Target, a SnoaL-like domain-containing protein: MSDVDVIAAHYAASDRGDLAGMLAPLTESSRWTEAAGFPYAGTYTGPEAVRVNVFEAIGRDWAQYRFTLSELVDAGSTVIGLGSYSGTHRVSGRSFTARVAHVWKLVDGRVDTFEQIVDSAPVLAALGEPA

Starting minibinder, 94 residues: GETPAEQLLRSFAAVPPTPWGLRLAAELARLETEEERRAFVRKYTPYDILGVAVEAKRVAEASGDEELLEKARRLMELMPEGSLFREAVRTLLR

Structure prediction before any mutation:
Amino acid sequence: MSDVDVIAAHYAASDRGDLAGMLAPLTESSRWTEAAGFPYAGTYTGPEAVRVNVFEAIGRDWAQYRFTLSELVDAGSTVIGLGSYSGTHRVSGRSFTARVAHVWKLVDGRVDTFEQIVDSAPVLAALGEPA
Amino acid sequence: GETPAEQLLRSFAAVPPTPWGLRLAAELARLETEEERRAFVRKYTPYDILGVAVEAKRVAEASGDEELLEKARRLMELMPEGSLFREAVRTLLR
């Protein structure tokens, strides 16, 4: 299975809401970085930290949260997922759409690093007072 | 000690009632057929399903609405077997 196929499988698991499948390519040393402007900004190490601080936290706070993949770029051991996030903040009731790039770097078929690059302005606007 | 499903449930149960969650619980209450429940599961994410089950439990405990809890159980039965979210809802509804 190529590195791009590993990441394609991660996105397929994400489309199904399959947390185990989403975490499968991570190891205890995987470093997962959420962009500095994003509400969940930080670097999280290992599948447990990513599950709790990223996947579960986002799913808890945002209704119908979805990443829509538009292009998956195969650069060997670097894979880039281009797409958009969308969701509705459960408290404010505000919705957003934001462009995002995911930069995956793999070693031995497992995730070494992940970096999210995202247009955080629409996300932060959606955290505002309920309409 | 605590299982991943229990951790997930505790995280979601700690969130206070929201207008979105209450609206979705009302939508759940209006589901009458298996096809409507399947459509609901297709429309919403597993995170949303767990969230609505938490709200449904809160509403049912406050009002004694056992029918609402049964509708949440039927929704759970449509979630993938072995999924963390299904297990979290099962734990909630025990």
């Amino acid at each position: 299975m190529s590195d791009v196929d590993v990441i394609a499988a991660h996105y397929a698991a994400s489309d199904r809401g399959d947390l185990a499948g989403m975490l499968a390519p991570l190891t205890e040393s995987s470093r997962w970085t959420e962009a500095a402007g994003f509400p969940y900004a930080g670097t999280y190490t290992g599948p447990e930290a990513v599950r709790v601080n990223v996947f579960e936290a986002i799913g808890r706070d945002w209704a119908q949260y979805r990443f829509t993949l538009s292009e998956l770029v195969d650069a060997g051991s670097t894979v880039i997922g281009l797409g958009s996030y969308s969701g509705t903040h459960r408290v404010s009731g505000r919705s957003f759409t934001a462009r995002v790039a995911h930069v995956w770097k793999l070693v031995d078929g497992r995730v070494d690093t992940f970096e999210q690059i995202v247009d955080s302005a629409p996300v932060l606007a959606a955290l505002g007072e309920p309409a | 000690g605590e299982t991943p499903a229990e951790q997930l449930l505790r995280s979601f149960a700690a969130v206070p009632p929201t207008p979105w969650g209450l609206r979705l619980a009302a939508e759940l209450a209006r589901l009458e057929t298996e096809e409507e429940r399947r459509a609901f599961v297709r429309k919403y994410t597993p995170y949303d399903i767990l969230g609505v089950a938490v709200e449904a439990k809160r509403v049912a405990e406050a009002s004694g609405d056992e029918e609402l809890l049964e509708k949440a159980r039927r929704l759970m039965e449509l979630m993938p077997e072995g999924s963390l979210f299904r297990e979290a809802v099962r734990t909630l509804l025990r």

The site on the target combines helical residues, including L19, R51, F55, E56, G59 and R60, with loop residues, including G17, A63, Q64 and R90. Many are charged or polar, but their side chains also offer carbon surface to pack against, and the two glycines leave backbone exposed.

At the start, the binder's first helix lies along target E56, G59 and R60. Binder T18 and W20 meet target R90, binder residues 43 to 48 reach from target Q64 to G17, and binder F85 rests on target L19.

All structures and binding changes here are computed, and none is measured at the bench. Each variant is built from and compared with the parent sequence, the best design up to that point. Edits always refer to binder positions.

## Variant 1: F12→Q

With F12→Q in this binder, predicted binding to the target goes down. F12, on helix 1, lies against target G59 and R60, whereas the glutamine variant has no reliable placement. A flat ring probably covers the glycine backbone and arginine stem better than a polar amide can.

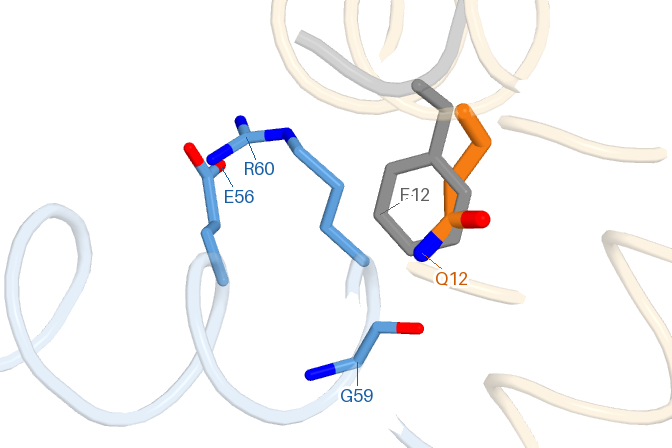
F12→Q near target E56, G59 and R60, with the old side chain gray, the new one orange and target residues blue. Each close-up shows one of several predicted models, with close polar atoms joined by dashes; the discussion ignores those that don't recur across predictions.

## Variant 2: L84→R

Following L84→R, the modelled complex is much less stable. L84, on helix 6, only grazes target L19, yet with arginine the binding mode becomes uncertain. So light a contact hardly explains the size of the loss, though a charge may be unwelcome beside the target's leucine.

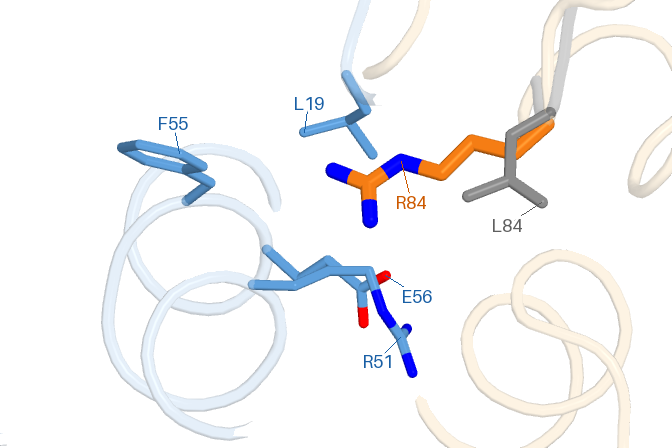
L84→R laid onto the parent's pose, with target L19, R51, F55 and E56.

## Variant 3: G51→A

The binder with G51→A is expected to bind far more avidly than the parent sequence. G51, in helix 4, has no consistent target contact. Alanine just brushes target R90, while binder T45 loses its packing on target Q64. These small changes do not account for the gain, which may come from alanine steadying the helix better than flexible glycine. The edit is carried forward.

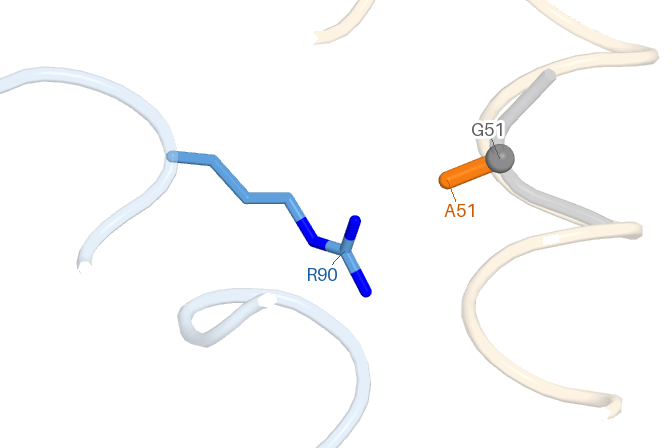
G51→A beside target R90.

## Variant 4: S11→R/W20→E

Making S11→R/W20→E sends predicted binding sharply down. In the parent sequence, S11 hydrogen-bonds to target R60, and W20, on helix 2, covers target A63 and R90. The variant cannot be placed with confidence. Setting one arginine against another and removing a broad aromatic surface could each be responsible.

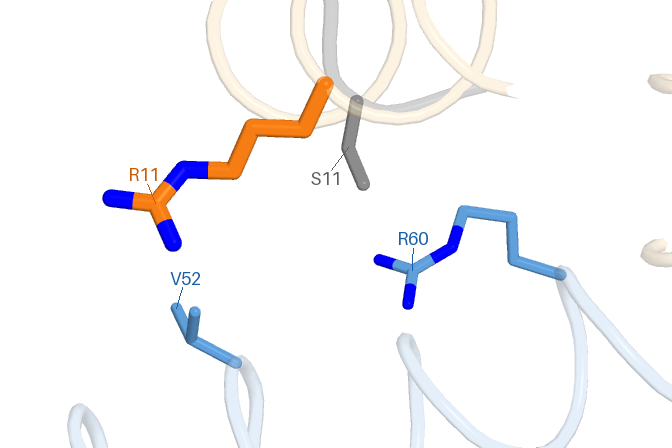
S11→R superimposed on the parent's pose, with target V52 and R60.

## Variant 5: L8→R

After L8→R, the complex is predicted to be far less stable. L8, on helix 1, packs against target E56. Arginine could in principle pair with that glutamate, but no dependable bound arrangement emerges. This suggests that a compact nonpolar fit matters more here than opposite charge.

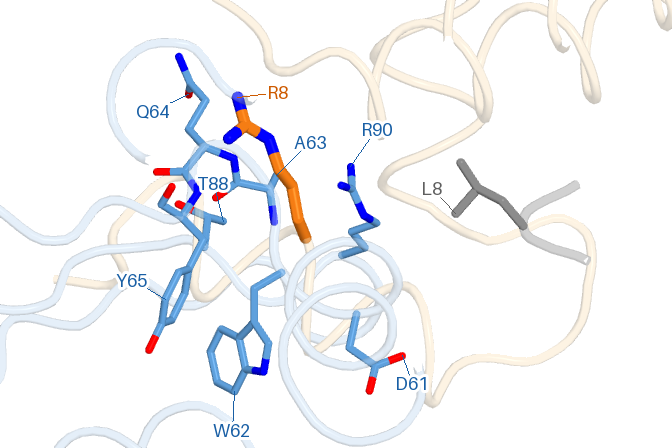
L8→R laid onto the parent's pose, with target residues including W62, A63, Q64 and R90.

## Variant 6: F12→G/P46→Q

The F12→G/P46→Q binder is expected to bind much less avidly than the parent sequence, and its position on the target is unresolved. The edits remove the ring over target G59 and R60 and the helix 4 proline that sits against target G17. The loss agrees with variant 1, but the proline's share is unknown.

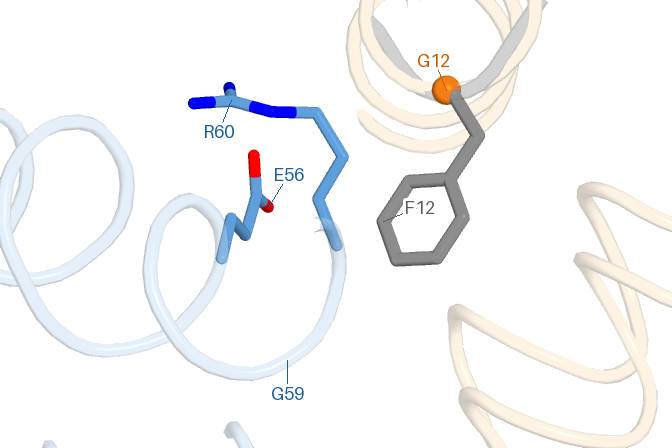
F12→G overlaid on the parent's pose, with target E56, G59 and R60.

## Variant 7: W20→D/K43→R

With W20→D/K43→R, computed binding falls steeply, and no trustworthy pose remains. K43, on helix 3, hydrogen-bonds to target Q64 through its own backbone, which arginine could also do. Loss of the W20 ring from target A63 and R90 is therefore the likelier cause, although neither acidic replacement of W20 is tested alone.

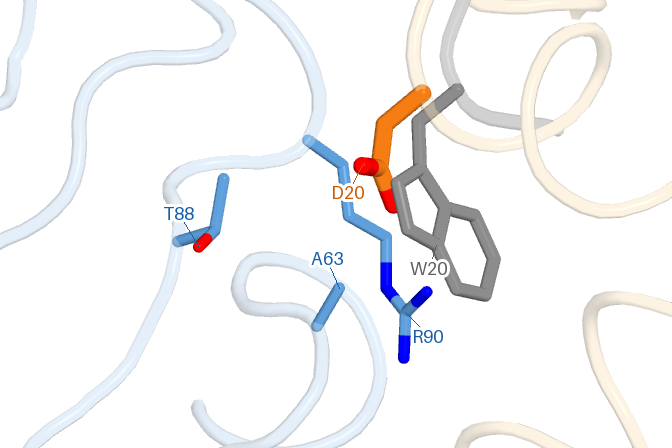
W20→D near target A63, T88 and R90.

## Variant 8: V15→I

Following V15→I, the modelled complex is less stable. This binder loop residue leans on target R60 both as valine and as isoleucine, so the contacts leave the drop unexplained. The extra carbon may simply fit less well.

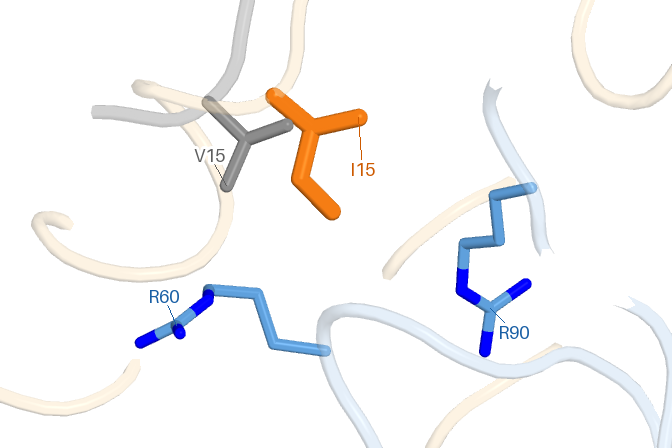
V15→I with target R60 and R90.

## Variant 9: Y47→K/D48→N

The binder with Y47→K/D48→N is predicted to bind far less avidly than the parent sequence. On helix 4, Y47 rests on target G59. D48 packs against target A63 and Q64, hydrogen-bonds to the Q64 backbone and forms a salt bridge with target R90. The variant has no well-defined docking, plausibly because it gives up both a ring and a charge pair.

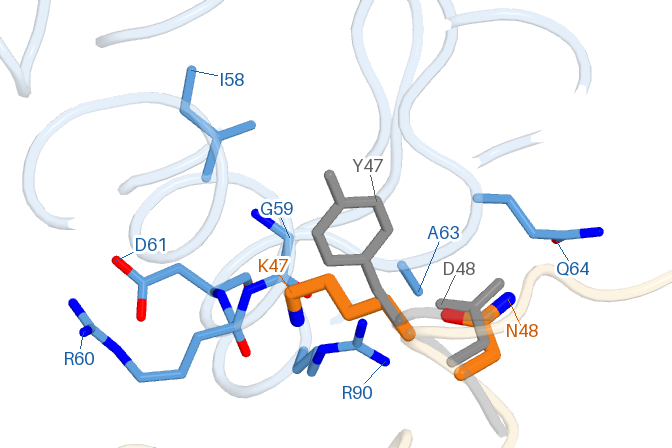
Y47→K/D48→N laid onto the parent's pose, with target residues including G59, A63, Q64 and R90.

## Variant 10: T18→Y

When T18→Y is made, predicted binding drops greatly. T18 sits in a binder loop, tucked against target R90 and V91. With tyrosine the binder finds no convincing placement, suggesting that a large ring does not fit where the short threonine does.

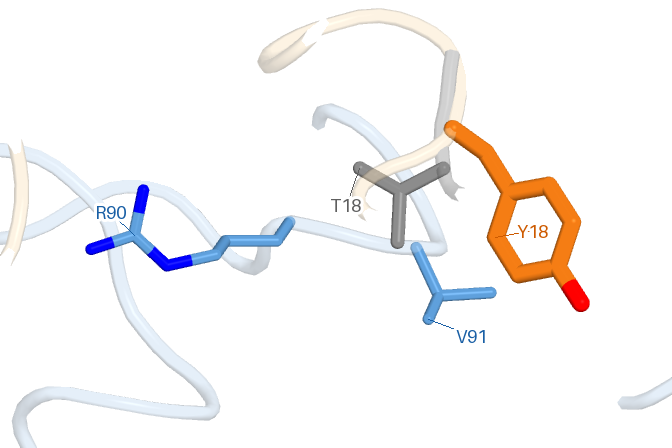
T18→Y beside target R90 and V91.

## Variant 11: Y44→F/Y47→F

Following Y44→F/Y47→F, the modelled complex is much more stable. Both rings keep their partners: loop residue 44 on target Q64 and helix residue 47 on target G59. Elsewhere, the backbones of binder W20 and target R90 gain a hydrogen bond. Shedding the hydroxyls may make the rings easier to bury, but neither edit can take the credit alone. Both enter the parent sequence.

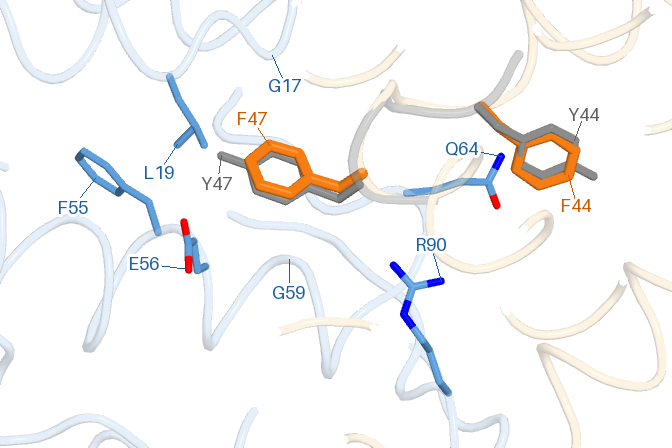
Y44→F/Y47→F among target residues including F55, E56, G59, Q64 and R90.

## Variant 12: P46→I/A51→F

The P46→I/A51→F binder is expected to bind much less avidly than the parent sequence. I46 only skims target G17, where proline packed, while F51 presses on target R90, which alanine hardly reached. The binder shifts: T18 and W20 lose their packing on target R90, and W20 its backbone hydrogen bond too. The new ring may displace them, though losing the proline could also contribute.

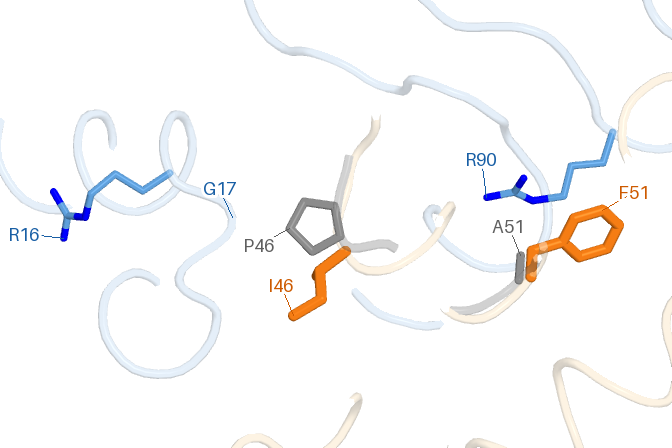
P46→I/A51→F with target R16, G17 and R90.

## Variant 13: F85→Q

With F85→Q, predicted binding goes up. By now F85, on helix 6, makes only glancing contact with target G17 and L19, and glutamine does the same. Binder F47, however, gains packing on target E56. The local contacts offer no clear reason, so the benefit may be indirect. Q85 is carried forward.

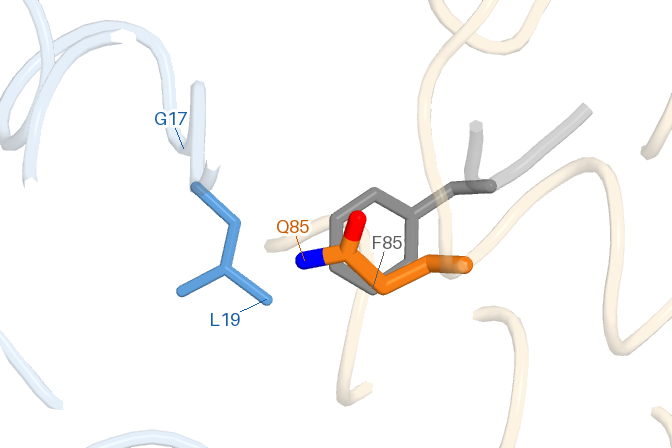
F85→Q near target G17 and L19.

## Variant 14: F47→R

After F47→R, the computed complex is far less stable. F47 spans target F55, E56 and G59, and the arginine variant has no reliable bound position. As at binder position 8, a nearby glutamate does not seem enough to justify trading nonpolar packing for a positive charge.

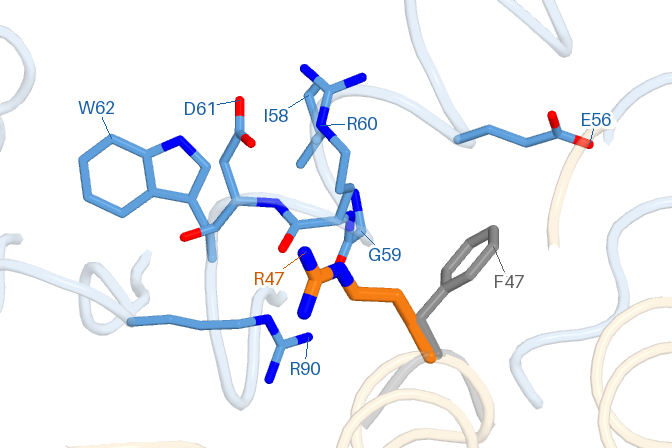
F47→R overlaid on the parent's pose, with target residues including E56, G59 and R60.

## Variant 15: F47→D

The binder with F47→D is predicted to bind far less avidly than the parent sequence. Aspartate still meets target G59 but no longer reaches F55 or E56. With both charges faring badly, this position appears to need a broad, uncharged surface.

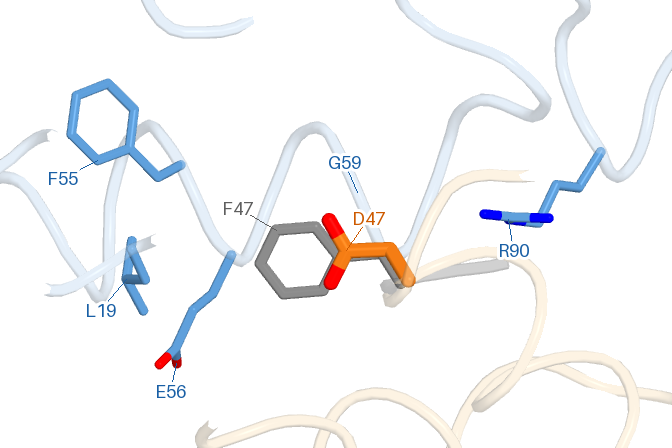
F47→D with target L19, F55, E56, G59 and R90.

## Variant 16: F44→Y/T45→S

Making F44→Y/T45→S lowers predicted binding. Either ring at binder position 44 lies against target Q64. Its loop neighbour T45 is by now back in touch with Q64, but serine holds no lasting contact. The missing methyl group may explain the loss, though the restored tyrosine hydroxyl cannot be ruled out.

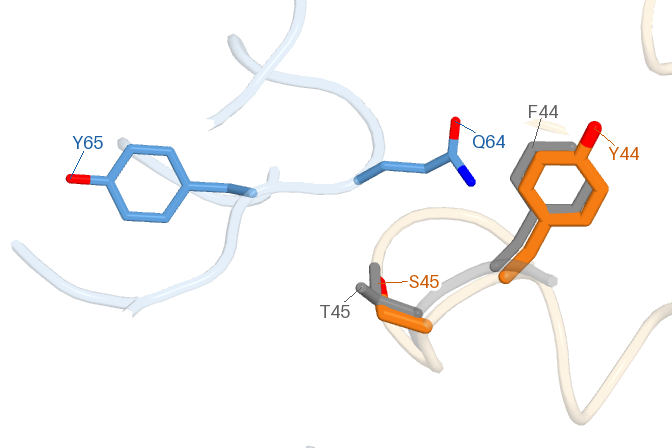
F44→Y/T45→S beside target Q64 and Y65.

## Variant 17: T45→S/Q85→H

Following T45→S/Q85→H, the modelled complex is much less stable. S45 again lets go of target Q64, while H85 packs against target L19, which glutamine only brushed. The drop is larger than in variant 16, hinting that histidine is costly despite its closer contact, but neither edit is isolated.

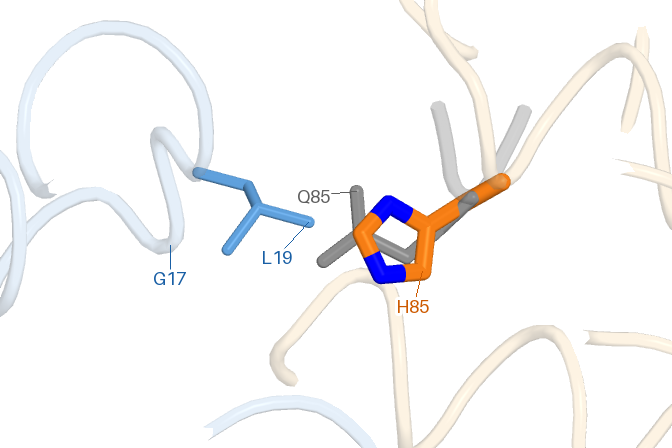
Q85→H near target G17 and L19.

## Variant 18: L84→M

The L84→M binder is expected to bind about as avidly as the parent sequence. Methionine keeps leucine's packing on target L19 and extends to target R51, and binder Q85 gains a hydrogen bond to the target G17 backbone. The additions bring no clear benefit, so either nonpolar chain seems adequate. L84 stays.

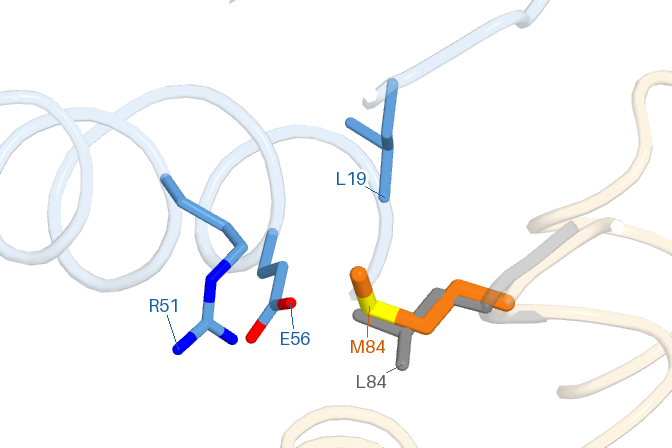
L84→M with target L19, R51 and E56.

## Variant 19: L8→F

With L8→F, predicted binding goes far down. Phenylalanine rests on target E56 as leucine does, but binder F47 loses contact with target F55. The bulkier side chain may disturb the neighbouring packing, and L8 is retained.

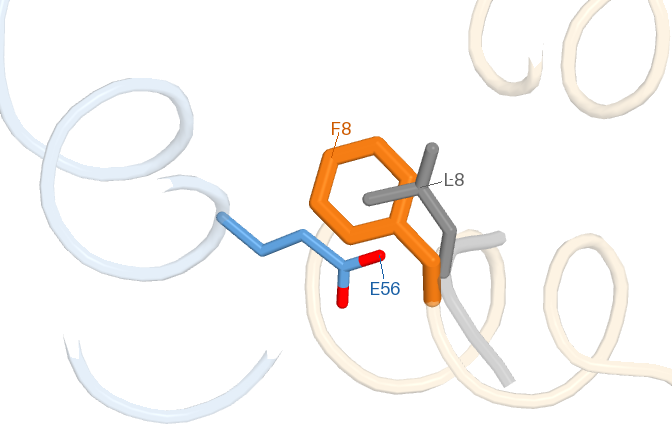
L8→F beside target E56.

## The resulting design

The best design in the series is variant 13, which carries Y44→F/Y47→F/G51→A/F85→Q relative to the start. It is predicted to bind far better than the starting binder, and its interface is modelled with confidence.

Final sequence: GETPAEQLLRSFAAVPPTPWGLRLAAELARLETEEERRAFVRKFTPFDILAVAVEAKRVAEASGDEELLEKARRLMELMPEGSLQREAVRTLLR

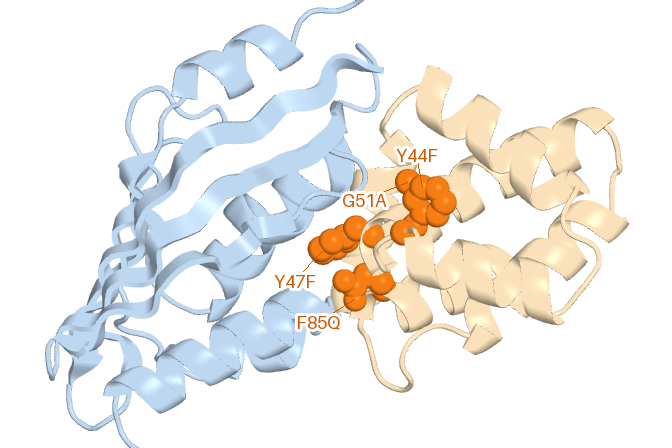
The whole final complex, with the target pale blue, the binder pale orange and side chains that differ from the start as orange spheres.

## What this target wants

The predictions favor uncharged packing along the target helix from F55 to R60. Binder F12 and F47 supply flat rings over target G59, with L8 on target E56 and V15 on target R60, to which binder S11 also hydrogen-bonds. Near target L19, leucine or methionine serves at binder position 84, and glutamine is preferred to phenylalanine at 85.

At the target loops, the favored design surrounds target R90 with a short T18, an aromatic W20 and an acidic D48, with alanine preferred to glycine at binder position 51. Binder F44, T45 and the K43 backbone hold target Q64, and binder P46 meets target G17. Support for binder S11, W20, K43, F44, T45, P46 and D48 is less direct, since they change only in paired edits.

The predictions argue against arginine at binder positions 8 and 84, either charge at 47, loss of the ring at 12, and extra bulk at 8, 15 and 18, and possibly against a large ring at 51. Although the site is rich in charges, they favor a close fit in size and shape over swapping a well-packed side chain for a complementary charge.